Antibody recognition of a DUF4242 domain-containing protein

The target was a DUF4242 domain-containing protein from Actinomycetota. Its site combined nonpolar residues from two helices and neighboring loops with a largely acidic border.

Target sequence: MPIFMVEREFADELDLDNETVRLIEEYNLEREIKWLTSFLSADKKKTYCLYEADNVEVLRRHAADLGLPADTIIQVDEFVR

Starting antibody Fv: VH: QVQLQESGPGLVKPSETLSLTCTVSGFSKSIGAAHWVRQAPGKGLEWLGVIGSDGGKEYNTPFTSRLTISVDTSKNQFSLKLSSVTAADTAVYYCARLLLLYLDHWGQGTLVTVSS VL: EIVLTQSPDFQSVTPKEKVTITCRASQSISSYLHWYQQKPDQSPKLLIKHASSLESGIPSRFSGSGSGTDFTLTINSLEAEDAATYYCQQSRYYPWTFGQGTKLEIK

The predicted pose of the binder on its target:
């Protein structure tokens, strides 16, 4: 499956506990979206998340279903460390 | 801080269309999705539907023929239209922000009365 | 459609007592179940998300538990300000649904 980077800017700092993370992973996998990893900006208001999914449309619908912004979606591949 | 505010006419005549706007403030970017929920006087909460900032939507089954939810992302505004209203549509109408499958911010609500 | 049934519908409670409210789903909703508090003439306020995660700013006397079909909201030492109506809500399947509500009053 293609890999996408999704950039999101939030109104408030995110506060995620371990149970919320597990449930969102379960929700994603049921929809054939694999959450690979996420990076949080220093001010804690932006995330840079990597996903495996069939296409951009799947990720936009997923973002809407979860109420997450999807400001920028870019297809990417692993390059170098 | 994100704030949601419902607005629209408080009185609507039977058979007409109820129109409401939810304005999001305190954040310059669009929120990802908003839900509409209503509560008839003295009754429980009733989910009406959801729209994402990309226009994706779902409606509660009894409302699929009468309800239209829309979004204007340039204004950070969500709209609700409910056609052919009756007294049974008298309720407080809320908009609420969706975050990770829960509704974390609710507007203060606006009462709409359907009466001649 | 997922039906959420709360119990009890109404309870009169003495301050400082423990209160337990249950929510039963008509089929499994995993842990996609949330609890809201609503005081008279106010909008609902999120208390517990994803069955057991306390929302920021909510007093620690509130807790939630459960998964699948059976869920519980607990208030460990009731305070006068906790008099309100409490709703559970599921987000696993459209249409989203709420329980019928549980009204708590202070004796």
């Amino acid at each position: 499956m293609p890999i996408f980077m999704v950039e999101r800017e939030f109104a408030d700092e995110l506060d995620l506990d371990n149970e919320t993370v597990r449930l969102i992973e379960e929700y994603n996998l049921e929809r054939e979206i694999k959450w690979l990893t996420s990076f949080l900006s220093a001010d804690k208001k932006k995330t840079y998340c990597l996903y495996e999914a069939d296409n951009v449309e799947v990720l936009r619908r997923h973002a809407a279903d979860l109420g997450l912004p999807a400001d920028t979606i870019i297809q990417v591949d692993e390059f170098v460390r | 801080q994100v704030q949601l505010q419902e607005s629209g006419p408080g009185l609507v005549k039977p058979s007409e269309t109820l129109s409401l706007t939810c304005t999001v403030s305190g954040f310059s970017k669009s929120i990802g999705a908003a839900h509409w929920v209503r509560q008839a006087p003295g009754k429980g909460l009733e989910w009406l539907g959801v729209i994402g900032s990309d226009g994706g939507k779902e409606y509660n089954t009894p409302f699929t023929s009468r309800l239209t939810i829309s979004v204007d992302t340039s204004k950070n505004q969500f709209s609700l239209k409910l056609s052919s209203v009756t007294a049974a549509d008298t309720a407080v109408y809320y908009c609420a922000r969706l975050l990770l499958l829960y509704l974390d911010h609710w507007g203060q609500g606006t009462l709409v009365t359907v009466s001649s | 459609e997922i039906v959420l049934t709360q119990s009890p519908d109404f309870q009169s409670v003495t301050p400082k007592e423990k209160v337990t409210i249950t929510c039963r789903a008509s089929q499994s909703i995993s842990s996609y179940l949330h609890w809201y508090q609503q005081k008279p003439d106010q909008s609902p306020k999120l208390l517990i998300k994803h069955a057991s995660s306390l929302e920021s700013g909510i007093p620690s006397r509130f807790s939630g538990s459960g998964s699948g079909t059976d869920f519980t909201l607990t208030i460990n030492s009731l305070e006068a300000e906790d008099a309100a109506t409490y709703y559970c809500q599921q987000s696993r399947y459209y249409p989203w649904t709420f329980g019928q509500g549980t009204k708590l009053e202070i004796k």

All structures and binding outcomes here were predictions, with no experimental measurements behind them. Antibody residues carry H: (heavy) or L: (light), target residues have no prefix, and numbering is sequential along each chain.

Initially, CDR-H3 lay against I24, Y27 and L66 to L68, while CDR-H1 met E9 to A11 and the light chain followed the stretch from D17 to E30. Each mutant was made from and compared with the working design, the best so far.

1. H:L98Y, H:L101K, L:S30G and L:R92F together were computed to be strongly unfavorable. The original leucines had covered L66, G67 and Y27, while L:S30 hydrogen-bonded to E26 and L:R92 paired with E30. The mutant could not be placed reliably, so its contacts offered no explanation.

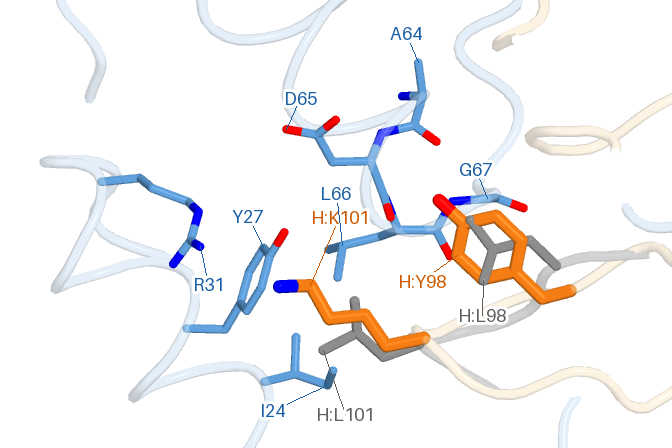
H:L98Y and H:L101K are overlaid on the earlier pose near Y27, L66 and G67, with old side chains gray, new ones orange and target residues blue. In every panel, a dashed line is a polar contact in that particular model; the discussion ignores those that don't recur across predictions.

2. With L:H50T and L:S52Y, the predicted effect was neutral, and the working design stayed. The threonine lost histidine's hydrogen bond to T20 but still touched T20 and L23, while the tyrosine gained a hydrogen bond to E19. These changes may have balanced.

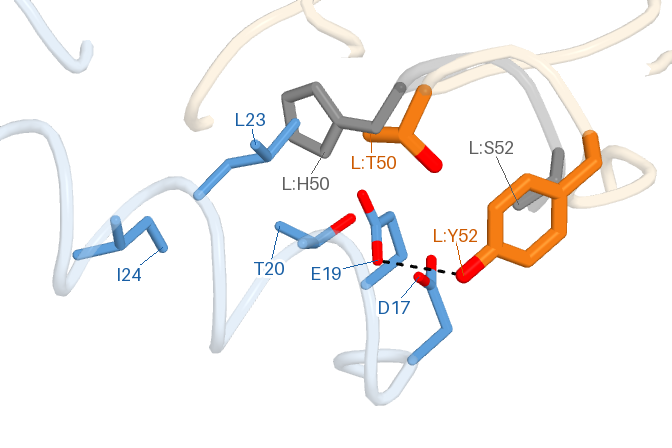
L:H50T and L:S52Y are shown with E19, T20 and L23.

3. The calculation disfavored H:L98S with H:L100F. Phenylalanine kept the contacts with I24 and L68 and added L14, L16 and T20, but serine scarcely reached L66 and G67. Losing leucine's nonpolar cover there plausibly outweighed any gain from the ring.

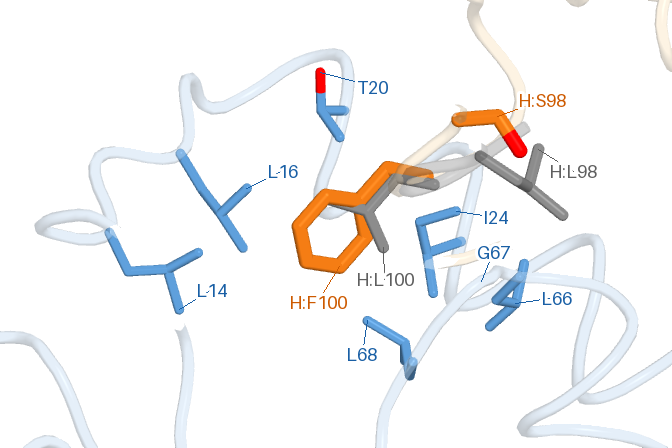
H:L100F and H:L98S appear among L14, L16, I24 and L66 to L68.

4. H:G52S and H:G56I improved the modelled interface, and both entered the working design. Where the glycines had offered little contact, serine now rested on A64 and isoleucine on R61 and A64. H:D54 also gained a salt bridge to R60. Adding side chains apparently let CDR-H2 engage this helix.

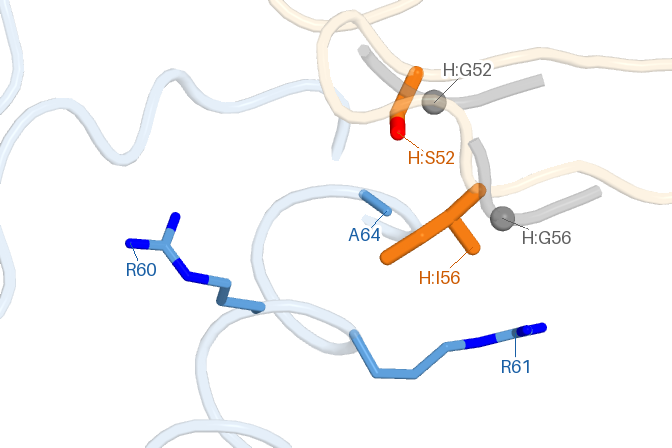
H:G56I and H:G52S are drawn beside R60, R61 and A64.

5. H:L100G with L:Y32R was expected to reduce affinity. Glycine preserved the backbone hydrogen bond to L66 but gave up packing against I24 and L68. Arginine gained a salt bridge to E30 while losing tyrosine's Y27 packing and its hydrogen bonding to the L23 and Y27 backbone. The new charge pairing seemingly could not repay these losses.

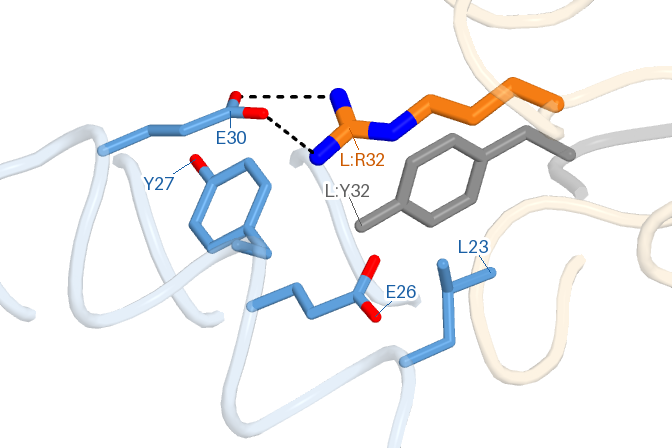
L:Y32R is shown with L23, E26, Y27 and E30.

6. For H:F27R, L:S30H, L:K49Q and L:S52Y, the predicted effect was strongly negative. H:F27 had lain against F10 and A11, whereas arginine only grazed the target. L:H30 hydrogen-bonded to E30 in place of E26, and the other two positions made little contact before or after. The lost aromatic packing and E26 bond were the likelier causes.

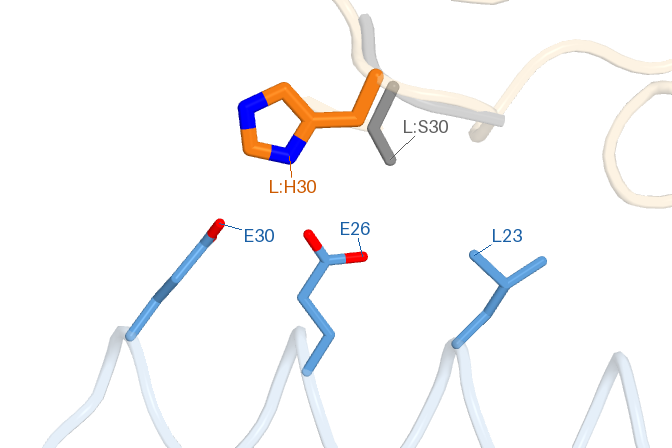
L:S30H appears alongside L23, E26 and E30.

7. The pair H:G32A and H:L100F was computed to be favorable and was carried forward. Alanine settled against G67, L68 and P69, a loop that glycine had only brushed. Phenylalanine again reached beyond I24 and L68 to L14, L16 and T20, and H:L101 gained a backbone hydrogen bond to L66. H:L98 was intact this time, which supported the idea that its loss had hurt mutant 3.

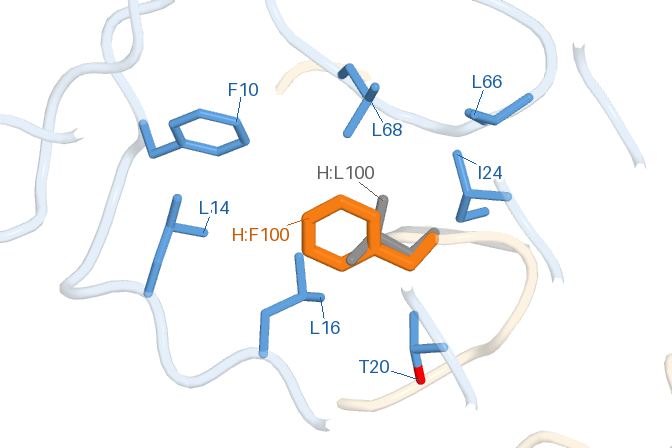
H:L100F is drawn with F10, L14, L16, T20, I24 and L68.

8. After H:L101D and L:Y94W, the modelled interface deteriorated. Leucine had contacted I24, Y27 and L66, but aspartate touched only L23 and lost the backbone bond to L66. Tryptophan did not keep tyrosine's hydrogen bond to D65. The pose shifted, and salt bridges to D71 and R60 disappeared. A carboxylate is costly to bury among nonpolar groups, which may have driven the movement.

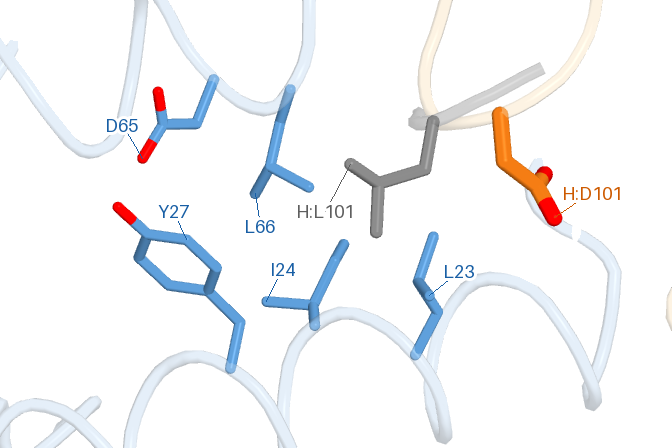
H:L101D is shown near L23, I24, Y27 and L66.

9. H:K29R, H:L99Y, H:L101G and L:S53T were together expected to enhance affinity, and all four joined the working design. Arginine formed salt bridges to both E9 and D71, where lysine had bridged only D71. Tyrosine kept the F10 contact, and threonine added packing to the D17 hydrogen bond. Glycine retained the L66 backbone bond but shed leucine's packing, and the salt bridge from H:R97 to D12 was also lost. Glycine may have eased the loop's fit, though no mutation could be credited separately.

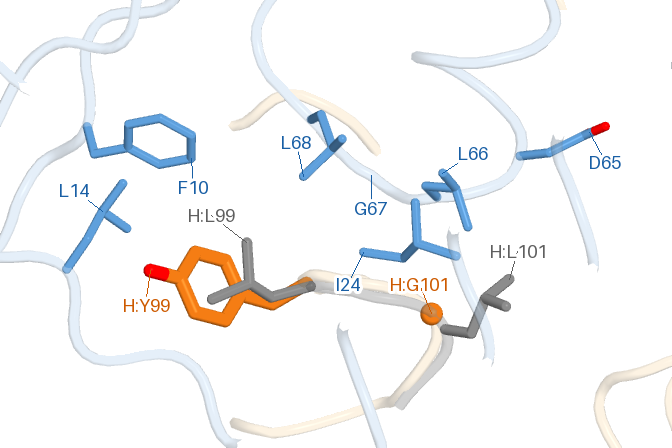
H:L99Y and H:L101G appear with F10, L14, I24 and L66.

10. H:A32P with L:R92K left the modelled interface about as good as before, and neither was kept. Proline covered G67 to P69 as alanine had. Lysine paired with E26 as well as E30, without evident net benefit.

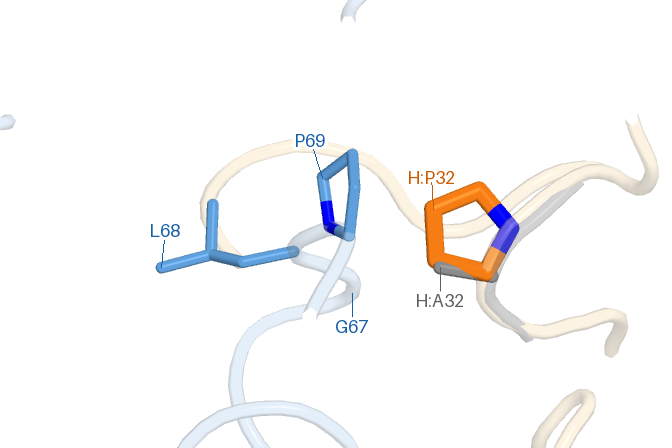
H:A32P is drawn beside G67, L68 and P69.

11. The calculation was indifferent to L:R92K with L:Y93N, so the working design stood. Lysine preserved the E30 salt bridge, and neither L:Y93 nor L:N93 held a lasting contact. Either positive side chain seemed adequate opposite E30.

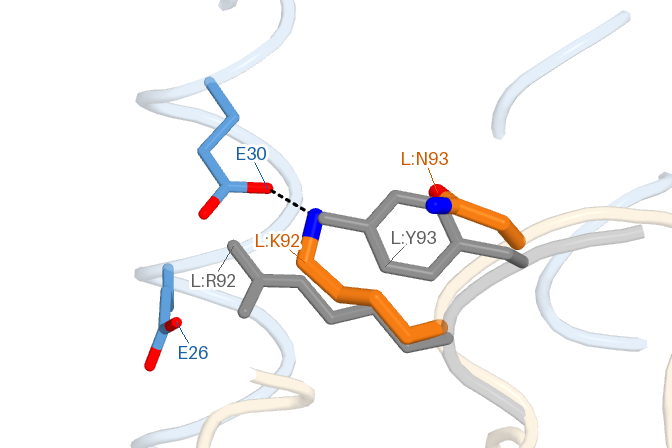
L:R92K and L:Y93N are shown with E26 and E30.

12. The combination of H:R29K, H:F100D, H:G101L and L:T53S was heavily disfavored by the calculation. Three mutations restored earlier residues, giving up the D71 salt bridge and D17 packing while regaining leucine's contacts with Y27 and L66. Aspartate kept the backbone bond to L66, but of the ring's broad packing only I24 remained. Placing a charge in that hydrophobic pocket was probably the main cost.

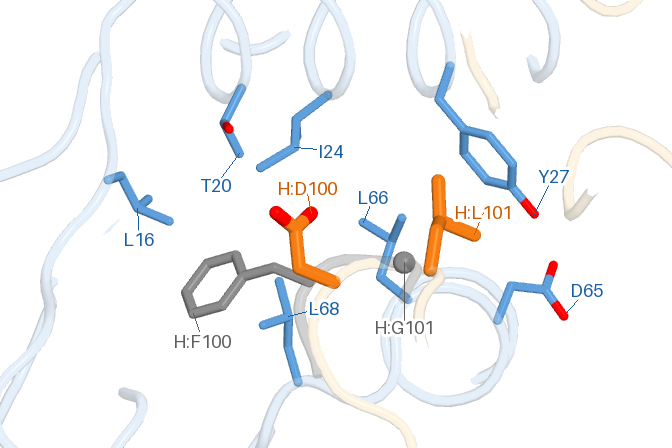
H:F100D and H:G101L appear among L16, I24, Y27, L66 and L68.

13. H:F27W and L:H50S were expected to leave affinity about unchanged and were not adopted. Tryptophan extended the A11 contact to D12. Serine lost histidine's hold on T20, but H:Y102 formed a hydrogen bond there, perhaps compensating.

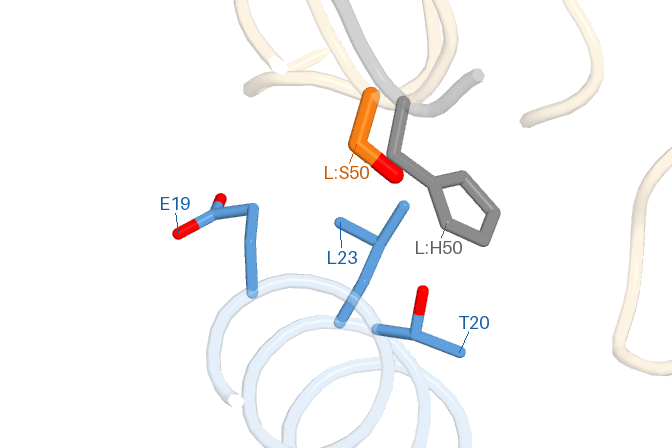
L:H50S is drawn with E19, T20 and L23.

14. The predicted effect of H:Y99F with H:G101L was negative. Phenylalanine added L14 to the F10 contact, and leucine recovered its packing against I24, Y27 and L66, so the contacts did not explain the result. Read with mutant 9, it suggested a preference for H:Y99, H:G101 or both.

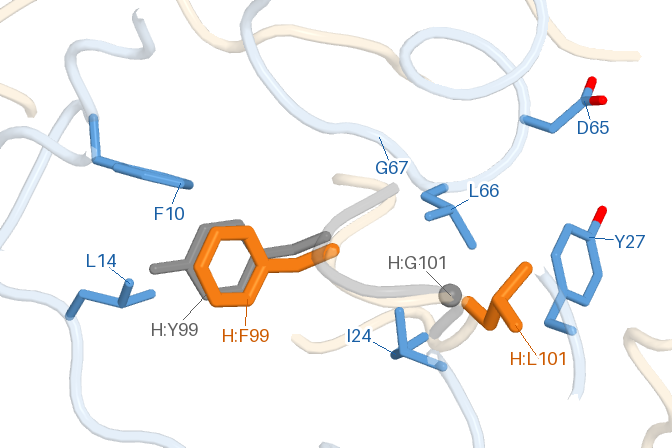
H:Y99F and H:G101L are shown near F10, L14, I24, Y27 and L66.

15. With H:D54T and L:S30R, the modelled interface deteriorated sharply. Threonine lost aspartate's salt bridge to R60. Arginine replaced serine's E26 hydrogen bond with salt bridges to E26 and E30, while L:Y32 stopped packing against E26. The missing R60 pair, the greater bulk beside E26, or both could have been responsible.

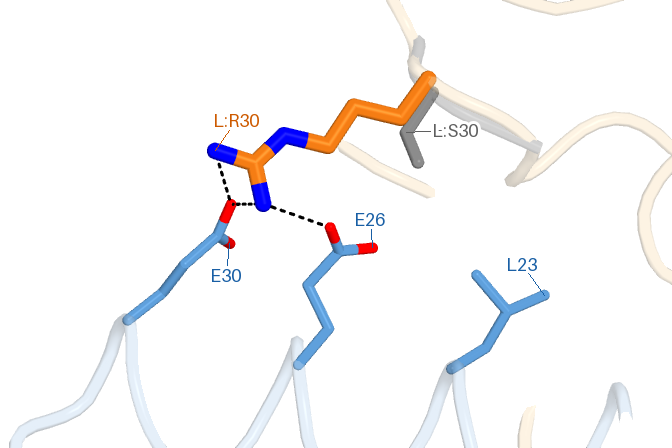
L:S30R appears beside L23, E26 and E30.

The best design overall was mutant 9, computed to be far more favorable than the start. It carried H:K29R, H:G32A, H:G52S, H:G56I, H:L99Y, H:L100F, H:L101G and L:S53T.

Final antibody Fv: VH: QVQLQESGPGLVKPSETLSLTCTVSGFSRSIAAAHWVRQAPGKGLEWLGVISSDGIKEYNTPFTSRLTISVDTSKNQFSLKLSSVTAADTAVYYCARLYFGYLDHWGQGTLVTVSS VL: EIVLTQSPDFQSVTPKEKVTITCRASQSISSYLHWYQQKPDQSPKLLIKHASTLESGIPSRFSGSGSGTDFTLTINSLEAEDAATYYCQQSRYYPWTFGQGTKLEIK

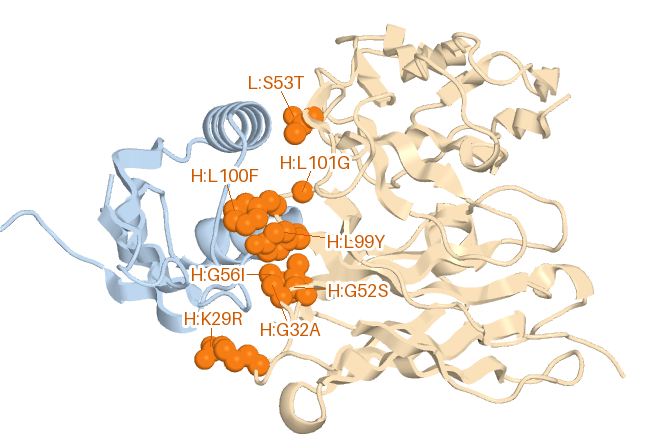
The final complex is shown with the target pale blue, the binder pale orange and side chains that differ from the start as orange spheres.

What this target wanted had to be inferred from mutations made in groups. At the center, the predictions favored aromatic H:F100 in the pocket lined by F10, L14, L16, I24 and L68, with nonpolar H:L98 over L66 and G67. They preferred H:Y99 against F10 together with the minimal H:G101, which joined H:F100 in backbone bonding to L66.

Around this center, they favored compact H:A32 on the G67 to P69 loop, H:S52 and H:I56 against A64, and aromatic side chains at H:27 and L:32. Favored charges complemented their local partners: H:R29 faced E9 and D71, H:D54 faced R60, and arginine or lysine at L:92 faced E30. Small hydroxyl residues suited L:30 and L:53, opposite E26 and D17, whereas L:50 and L:93 tolerated change.

The predictions argued against charges at H:100 or H:101 and against stripping nonpolar bulk from H:98 or H:100. Every mutant that replaced L:S30 also fared far worse, although each carried other mutations. New salt bridges at the acidic border did not rescue mutants that gave up established contacts.